# Redesigning a minibinder against a four helix bundle protein

The target is a four helix bundle protein from Alcaligenaceae.

Target sequence: MALFTELNIYKTAHELSVLCNRYVATMDRNYRGTIGADMRRDCREIIQRIQIANGRFGNERIAHIEELRWAVGQVEVAARICADRRIRALTPRQQADVILLTQSIGKQSTGWKQQTEKALANPVAKAAGSMRN

Starting binder: ERLSLREFHILLGFYRATSRAERAGDPRAGDAVVREAVRAGSPGARFFPELVLATAPPDRLEEYRRIIS

Backbone model:
Amino acid sequence: MALFTELNIYKTAHELSVLCNRYVATMDRNYRGTIGADMRRDCREIIQRIQIANGRFGNERIAHIEELRWAVGQVEVAARICADRRIRALTPRQQADVILLTQSIGKQSTGWKQQTEKALANPVAKAAGSMRN
Amino acid sequence: ERLSLREFHILLGFYRATSRAERAGDPRAGDAVVREAVRAGSPGARFFPELVLATAPPDRLEEYRRIIS
């Protein structure tokens, strides 16, 4: 079993966490302890779900991939709220930096889910026990 | 211009309520939060629909848009 820290999706999620923590630290205090704290918590959730999914297979893995996709979406939504011109807790550039990473994680999670679904839907290697095990 | 602190906390409550509802095991439960807000005439849905749409997860954005329209 590969360590979850060696996964490319983890490396991207780690970058996201570092970036969000840095940006949240500079927010006005009205936003830092509210939506900023939510962003930091969701970044931790993404990493936790990657770790858990790495240690699961089949439908269990898929369920944790969906949970991490949810958390990624929440970070993306929070960044868009923070960059709204009526709020300005993040600059448009800061939002763009965050979205680049959340979209990368999203694409990687989609690939991970599809790979897991194909393995689950094609049990030929395992069911080949009736043919070649 | 800028949202008052009260308006921000209304939006934040929307964001958190949809997040909690969907995480509790119904990925569409956020849709229901938005529908109830529209039915009840909540200030966020009535006056700041773009901010309510900003709370939409990427895969729910079109549905939130339909609900608000």
């Amino acid at each position: 079993m590969a360590l979850f820290t060696e996964l490319n999706i983890y490396k991207t999620a780690h970058e996201l966490s570092v970036l969000c923590n840095r940006y949240v630290a500079t927010m006005d205090r009205n936003y830092r302890g509210t939506i900023g704290a939510d962003m930091r918590r969701d970044c931790r959730e993404i990493i936790q779900r990657i770790q858990i999914a790495n240690g699961r297979f089949g439908n269990e893995r898929i369920a944790h991939i969906e949970e991490l996709r949810w958390a990624v979406g929440q970070v993306e939504v929070a960044a868009r709220i923070c960059a709204d011109r009526r709020i300005r807790a993040l600059t448009p550039r800061q939002q763009a930096d965050v979205i680049l990473l959340t979209q990368s994680i999203g694409k990687q999670s989609t690939g991970w889910k599809q790979q897991t679904e194909k393995a689950l839907a094609n049990p030929v290697a395992k069911a080949a026990g009736s043919m070649r095990n | 211009e800028r949202l008052s602190l009260r308006e921000f906390h209304i939006l934040l409550g929307f964001y958190r309520a949809t997040s909690r509802a969907e995480r509790a095991g119904d990925p569409r439960a956020g849709d229901a939060v938005v529908r109830e807000a529209v039915r009840a005439g909540s200030p966020g849905a009535r006056f700041f629909p773009e901010l309510v749409l900003a709370t939409a997860p990427p895969d729910r954005l079109e549905e939130y848009r339909r609900i608000i329209s």

All structures and binding outcomes here are computed predictions, not measurements.

## Round 1: Tyr15 to Val, Ser19 to Ala, Ala56 to Ile

Problem: In binder helix 1, Tyr15 and Ser19 hydrogen-bond to target Gln74, and Tyr15 also touches target Val77 and Ile81. The binder's loop residue Ala56 grazes Val77. Would discarding these changes mean missing a better binder?

Solution: No, predicted binding is about the same, and they are set aside. Both hydrogen bonds go, but Val15, Ala19 and Thr55 meet target Ile81, Trp70 and Val77 respectively, perhaps compensating.

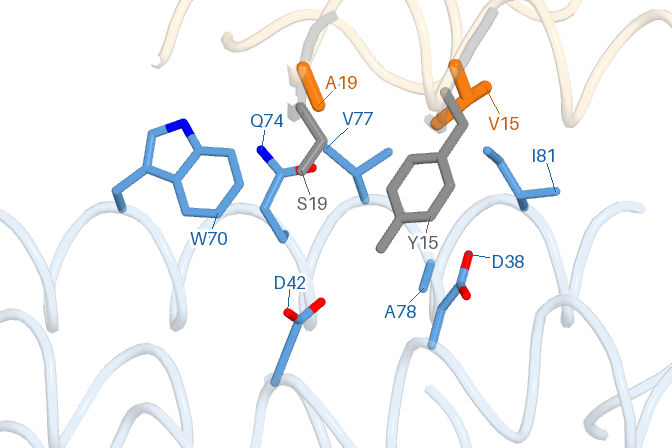
Tyr15 to Val and Ser19 to Ala (old side chains gray, new orange), with target residues including Trp70, Gln74 and Ile81 in blue. Each close-up shows one of several predicted models, with close polar atoms joined by dashes; some don't hold up in repeat predictions, and the text doesn't count them.

## Round 2: Tyr15 to His, Asp31 to Asn, Thr55 to Val

Problem: Tyr15 contacts target Gln74, Val77 and Ile81, and Thr55 in helix 3 grazes the last two. Asp31 in helix 2 has no lasting contact. Does this variant bind more tightly?

Solution: Yes, predicted binding improves, making this the best design so far. His15 keeps both nonpolar contacts, Val55 settles against target Ile81, and Ala56's backbone hydrogen-bonds to target Arg80. Better packing may help, though no single change can be credited.

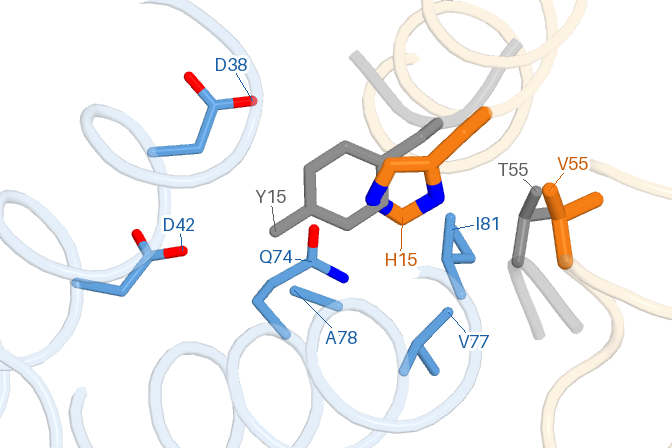
Tyr15 to His and Thr55 to Val, with target Gln74, Val77 and Ile81.

## Round 3: Gly30 to Ala

Problem: Gly30, in binder helix 2, makes no stable target contact. Does alanine impair binding?

Solution: No, it improves predicted binding and is kept. Ala30 also lacks contacts, but Leu51 gains target Asp84 and Arg86, and Val55 gains target Val77. Leu3's packing against target Arg86 and Ala56's hydrogen bond disappear. Alanine favors helices more than glycine does and may steady the fold.

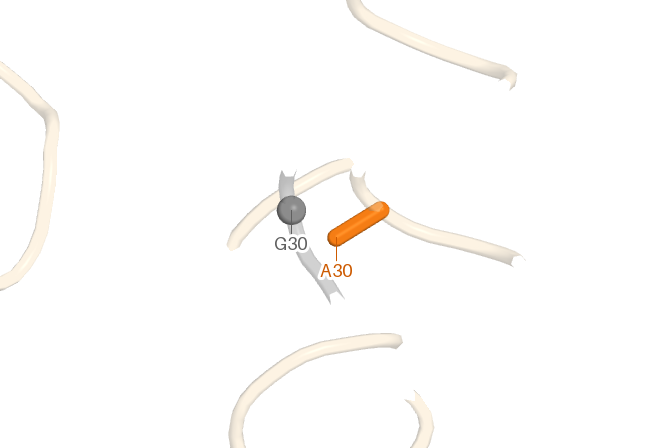
Gly30 to Ala, with no target residue close enough to draw.

## Round 4: Pro49 to Val

Problem: Pro49, in binder helix 3, has no consistent target partner. What does valine do to binding?

Solution: It brings a large predicted improvement and is carried forward. Val49 has no partner either, but Phe47 now meets target Asp84 and Ile87, and Leu51 moves from target Asp84 and Arg86 to Val77. Ala54 loses a backbone hydrogen bond to target Arg80. Removing proline's backbone constraint probably lets the helix seat better.

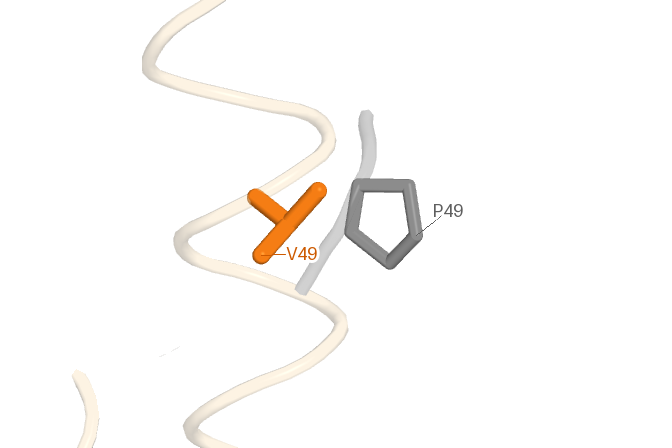
Pro49 to Val, with the old binder overlaid on the new pose and no target residue near enough to draw.

## Round 5: Arg2 to Tyr

Problem: The binder's loop residue Arg2 hydrogen-bonds to target Ile87's backbone and lies against the like-charged target Arg88. Would skipping tyrosine mean missing a better binder?

Solution: No, modelled binding is similar, so Arg2 stays. Tyr2 touches and hydrogen-bonds to Arg88 but loses the bond to Ile87, possibly an even trade.

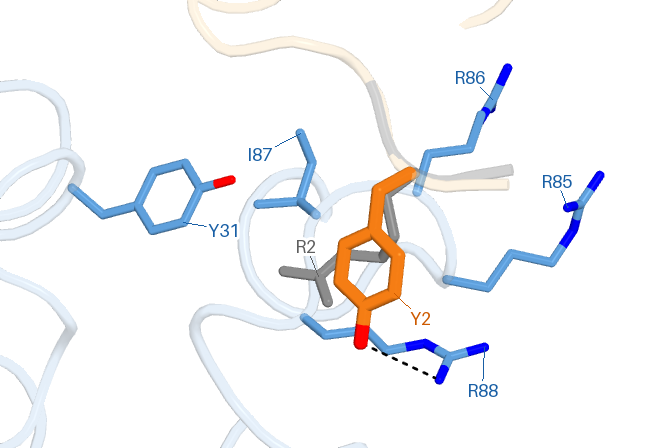
Arg2 to Tyr, with target Arg86, Ile87 and Arg88.

## Round 6: Leu5 to Val

Problem: Leu5, in binder helix 1, rests on target Asn30. Does the valine variant bind more tightly than the best design so far?

Solution: No, predicted binding is essentially unchanged, and Leu5 remains. The shorter valine only brushes Asn30, suggesting that this contact contributes little.

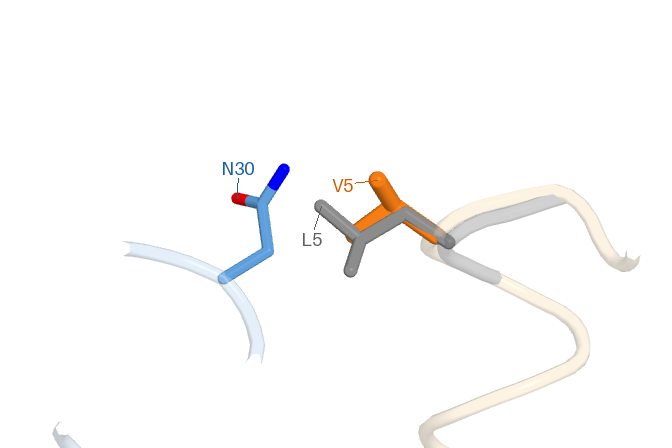
Leu5 to Val, beside target Asn30.

## Round 7: Ala54 to Ser

Problem: Ala54, in binder helix 3, just reaches target Arg80. Does serine impair binding?

Solution: No, computed binding holds level, and the change is not adopted. Ser54 hydrogen-bonds to Arg80, but that may merely replace bonds to water.

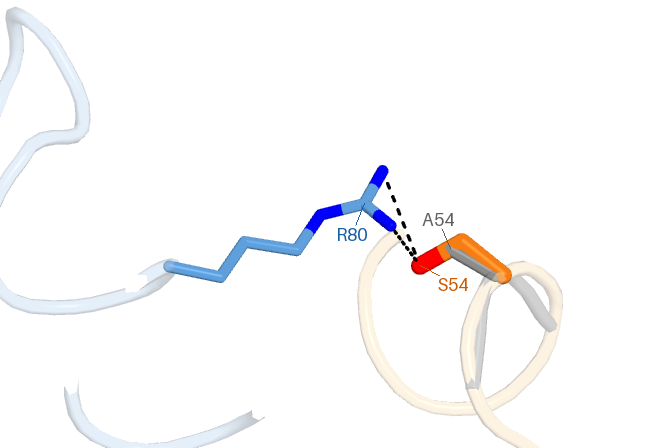
Ala54 to Ser, beside target Arg80.

## Round 8: Leu3 to Ile

Problem: The binder's loop residue Leu3 touches target Ile87 and shares a backbone hydrogen bond with target Arg86. How does isoleucine affect binding?

Solution: No meaningful shift is predicted, so Leu3 stays. Ile3 keeps both interactions and adds packing against Arg86. The backbone bond probably depends little on which nonpolar side chain is present.

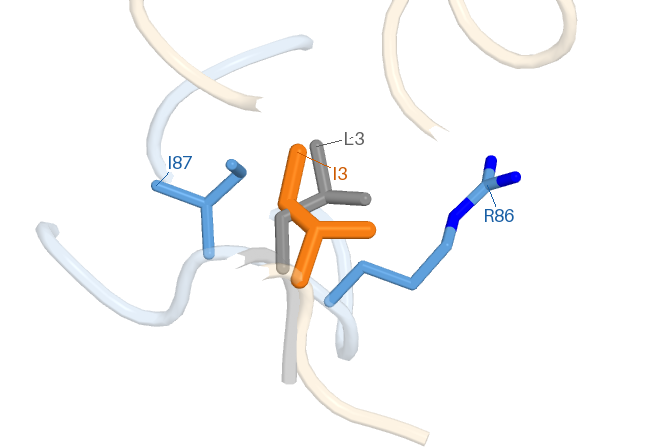
Leu3 to Ile, with target Arg86 and Ile87.

## Round 9: Leu12 to Glu, Arg23 to Lys, Phe47 to Leu

Problem: In binder helix 1, Leu12 touches target Thr34 and Ile35, while Arg23 rests on target Trp70 and forms salt bridges with target Glu45 and Glu67. Phe47 covers target Asp84, Arg86 and Ile87. Would dropping this variant forfeit a better binder?

Solution: No, drop it; predicted binding falls sharply. Glu12 hydrogen-bonds to Ile35's backbone but puts negative charge near target Asp38, and Lys23 loses the Glu45 bridge. Leu47 keeps its partners, while Leu3 loses target Ile87 and Leu51 loses target Val77. Poorer charge matching and packing may share the blame.

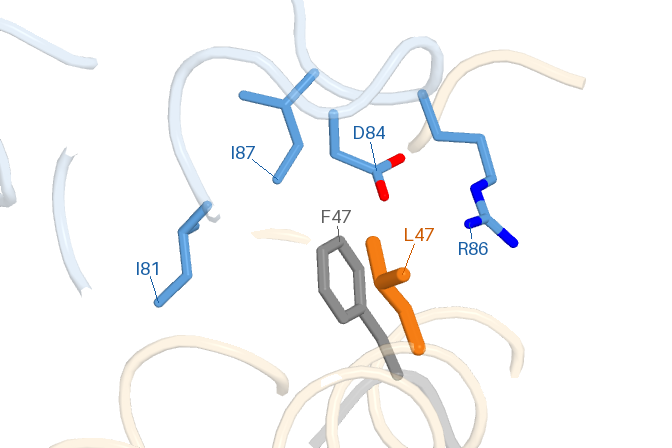
Phe47 to Leu, with target Asp84, Arg86 and Ile87.

## Round 10: His9 to Tyr

Problem: His9, in binder helix 1, lightly touches target Thr34. Does tyrosine tighten binding?

Solution: No, expected binding is much the same, and His9 remains. Tyr9 only skims target Asn30 and Thr34, apparently too lightly to matter.

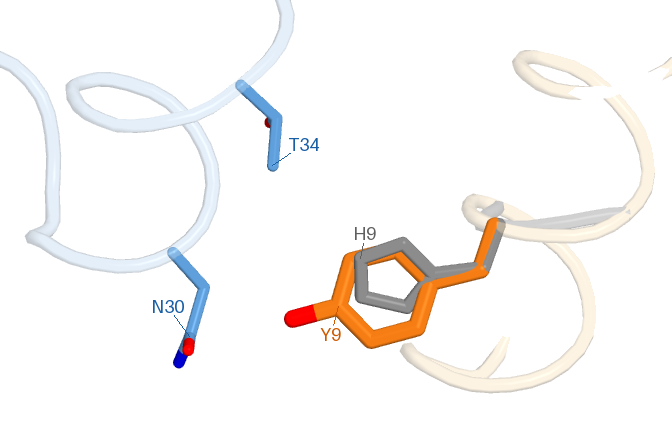
His9 to Tyr, with target Asn30 and Thr34.

## Round 11: Arg2 to Gln, Leu11 to Ile, Phe47 to Val

Problem: Arg2 contacts target Ile87 and Arg88, Leu11 in helix 1 grazes target Ile81 and Ile87, and Phe47 spans target Asp84, Arg86 and Ile87. Do these changes impair binding?

Solution: Yes, predicted binding weakens, and they are discarded. Gln2 keeps the hydrogen bond to Ile87 and Ile11 presses on Ile81, but Val47 reaches only Arg86. Leu3's packing shifts from Ile87 to Arg86. Reduced coverage of the target loop is a plausible cause.

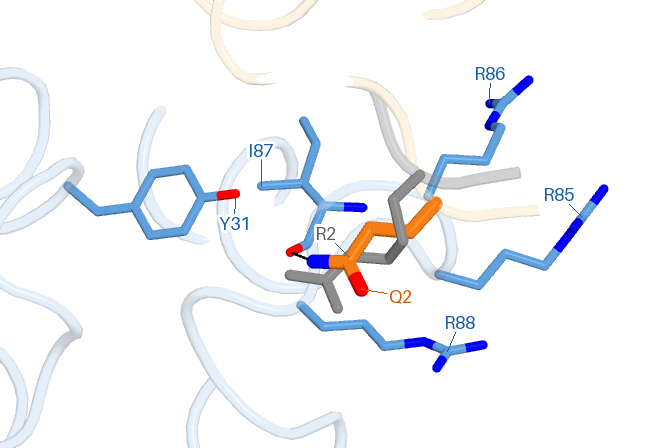
Arg2 to Gln, with target Arg86, Ile87 and Arg88.

## Round 12: Arg2 to Gln

Problem: Arg2 bonds to target Ile87's backbone and leans on target Arg88. What does glutamine alone do to binding?

Solution: The prediction hardly moves, so Arg2 stays. Gln2 keeps the bond and touches target Arg86, while Leu51 gains target Arg80. This points to Leu11 to Ile, Phe47 to Val, or the combination as the previous round's problem.

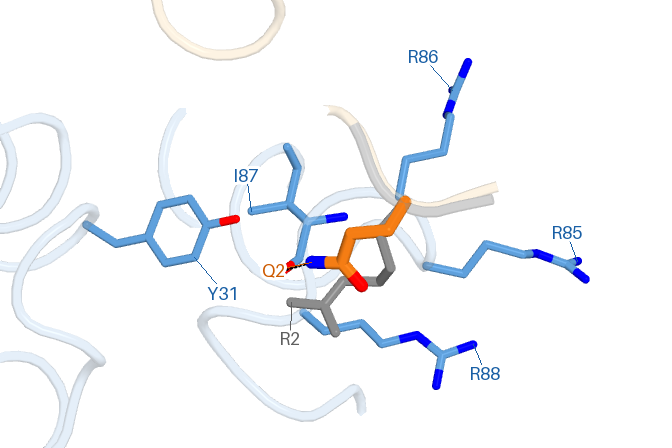
Arg2 to Gln, with target Tyr31 and Arg85 through Arg88.

## Round 13: Glu22 to Arg, Arg23 to Ser, Phe47 to Leu

Problem: Glu22 and Arg23 in binder helix 1 touch target Trp70, and Arg23 pairs with target Glu45 and Glu67. Phe47 covers target Asp84, Arg86 and Ile87. Would passing over this variant cost us a better binder?

Solution: No, predicted binding is far weaker, so it is dropped. Arg22 still touches Trp70, but Ser23 has no lasting contact and Leu47 retains only Asp84. Leu51 loses target Val77, and binder Glu50 nears the like-charged Asp84. Both large declines so far alter Arg23 and Phe47, implicating these positions without separating them.

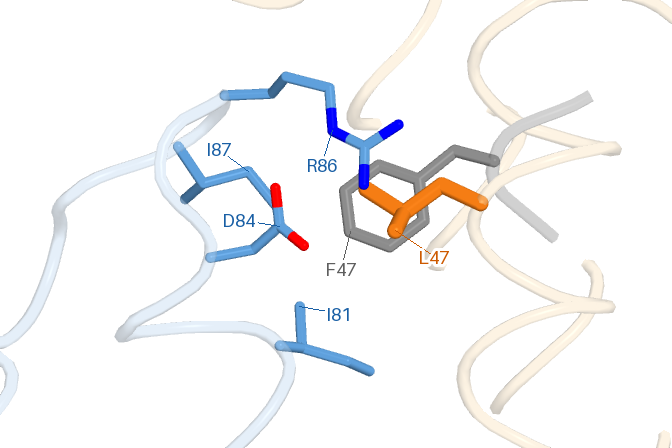
Phe47 to Leu, with target Ile81, Asp84, Arg86 and Ile87.

## Round 14: Leu51 to Ser

Problem: Leu51, in binder helix 3, sits against target Val77 and Ile81. Does the serine variant bind more tightly?

Solution: No, modelled binding is weaker, and Leu51 stays. Ser51 loses both contacts, probably being too small and polar for this hydrophobic patch.

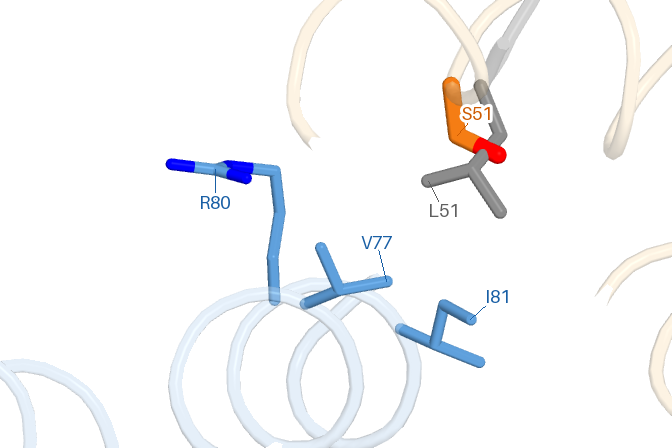
Leu51 to Ser, with target Val77, Arg80 and Ile81.

## Round 15: Glu22 to Pro

Problem: Glu22, in binder helix 1, lies against target Trp70. Does proline impair binding?

Solution: Yes, predicted binding suffers, so Glu22 remains. Pro22 still touches Trp70, so the contacts do not explain the loss. Proline lacks a backbone amide hydrogen and may disturb the helix.

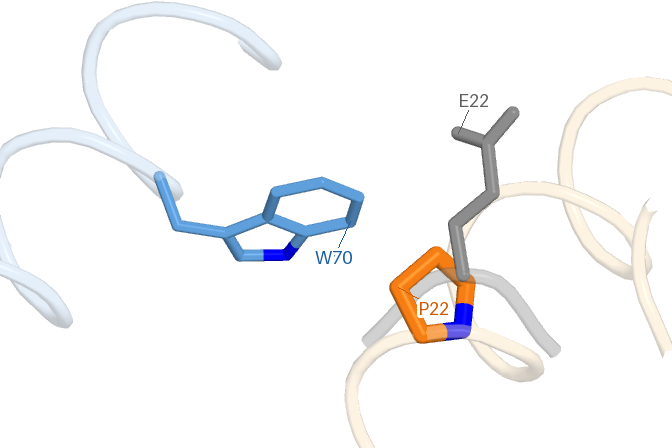
Glu22 to Pro, beside target Trp70.

## Round 16: Thr18 to Leu, Val49 to Leu, Val55 to Thr

Problem: Thr18 in binder helix 1 and Val49 in helix 3 lack stable target contacts, while Val55 touches target Val77 and Arg80. What happens to binding?

Solution: No real shift is predicted, and the changes are set aside. Neither leucine engages the target, and Thr55 keeps both contacts, suggesting that valine is not essential at 49 or 55.

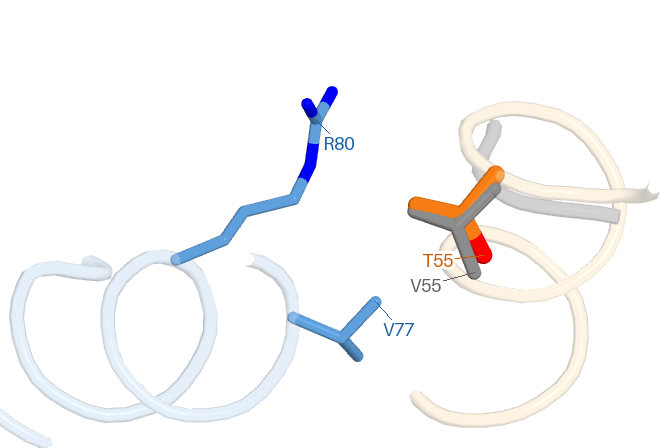
Val55 to Thr, with target Val77 and Arg80.

## Round 17: Leu3 to Phe

Problem: Leu3 touches target Ile87 and bonds to target Arg86 backbone to backbone. Would leaving out phenylalanine mean missing a better binder?

Solution: No, computed binding is comparable, and Leu3 stays. Phe3 keeps both interactions and adds packing against Arg86, while Arg2 parts from target Arg88. Extra bulk appears to offer little here.

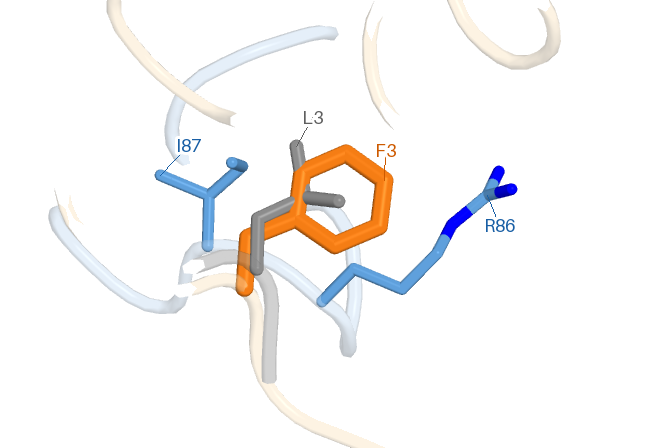
Leu3 to Phe, with target Arg86 and Ile87.

## Round 18: Glu1 to Pro

Problem: Glu1, in the binder's opening loop, brushes target Arg85 and Arg86. Does proline tighten binding?

Solution: No, predicted binding is essentially unchanged, and Glu1 remains. Pro1 makes the same faint contacts, so this position seems peripheral.

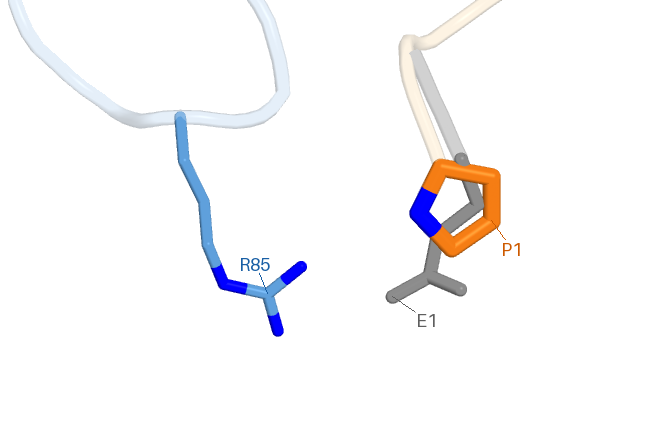
Glu1 to Pro, beside target Arg85.

## The best design

The best design carries Tyr15 to His, Gly30 to Ala, Asp31 to Asn, Pro49 to Val and Thr55 to Val. It is predicted to bind far better than the start, with a confidently modelled interface.

Final binder: ERLSLREFHILLGFHRATSRAERAGDPRAANAVVREAVRAGSPGARFFVELVLAVAPPDRLEEYRRIIS

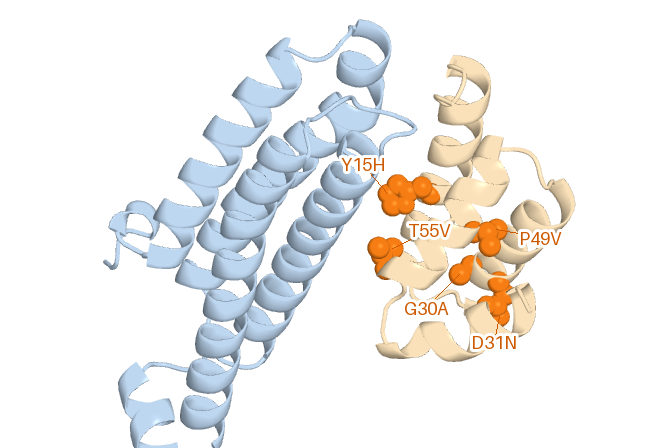
The final complex, with the target pale blue, the binder pale orange and side chains that differ from the start as orange spheres.

## What this target wants

The predictions favor nonpolar cover for target Val77 and Ile81, most clearly from binder Leu51, alongside His15 and Val55. Combined changes also suggest keeping the large aromatic Phe47 against target Asp84, Arg86 and Ile87, the hydrophobic Leu12 against target Thr34 and Ile35, and the long, positive Arg23 paired with target Glu45 and Glu67. Phe8's packing and Arg16's salt bridge to target Asp38 appear in both the starting and final designs, but neither residue was varied.

Away from direct contacts, the predictions favor alanine over glycine at binder position 30 and valine or leucine over proline at 49. Positions 1, 2, 3, 5, 9 and 54 tolerate the substitutions tried. The models argue against proline at 22, a small polar residue at 51 and, less certainly, negative charge at 12 or shorter side chains at 23 and 47.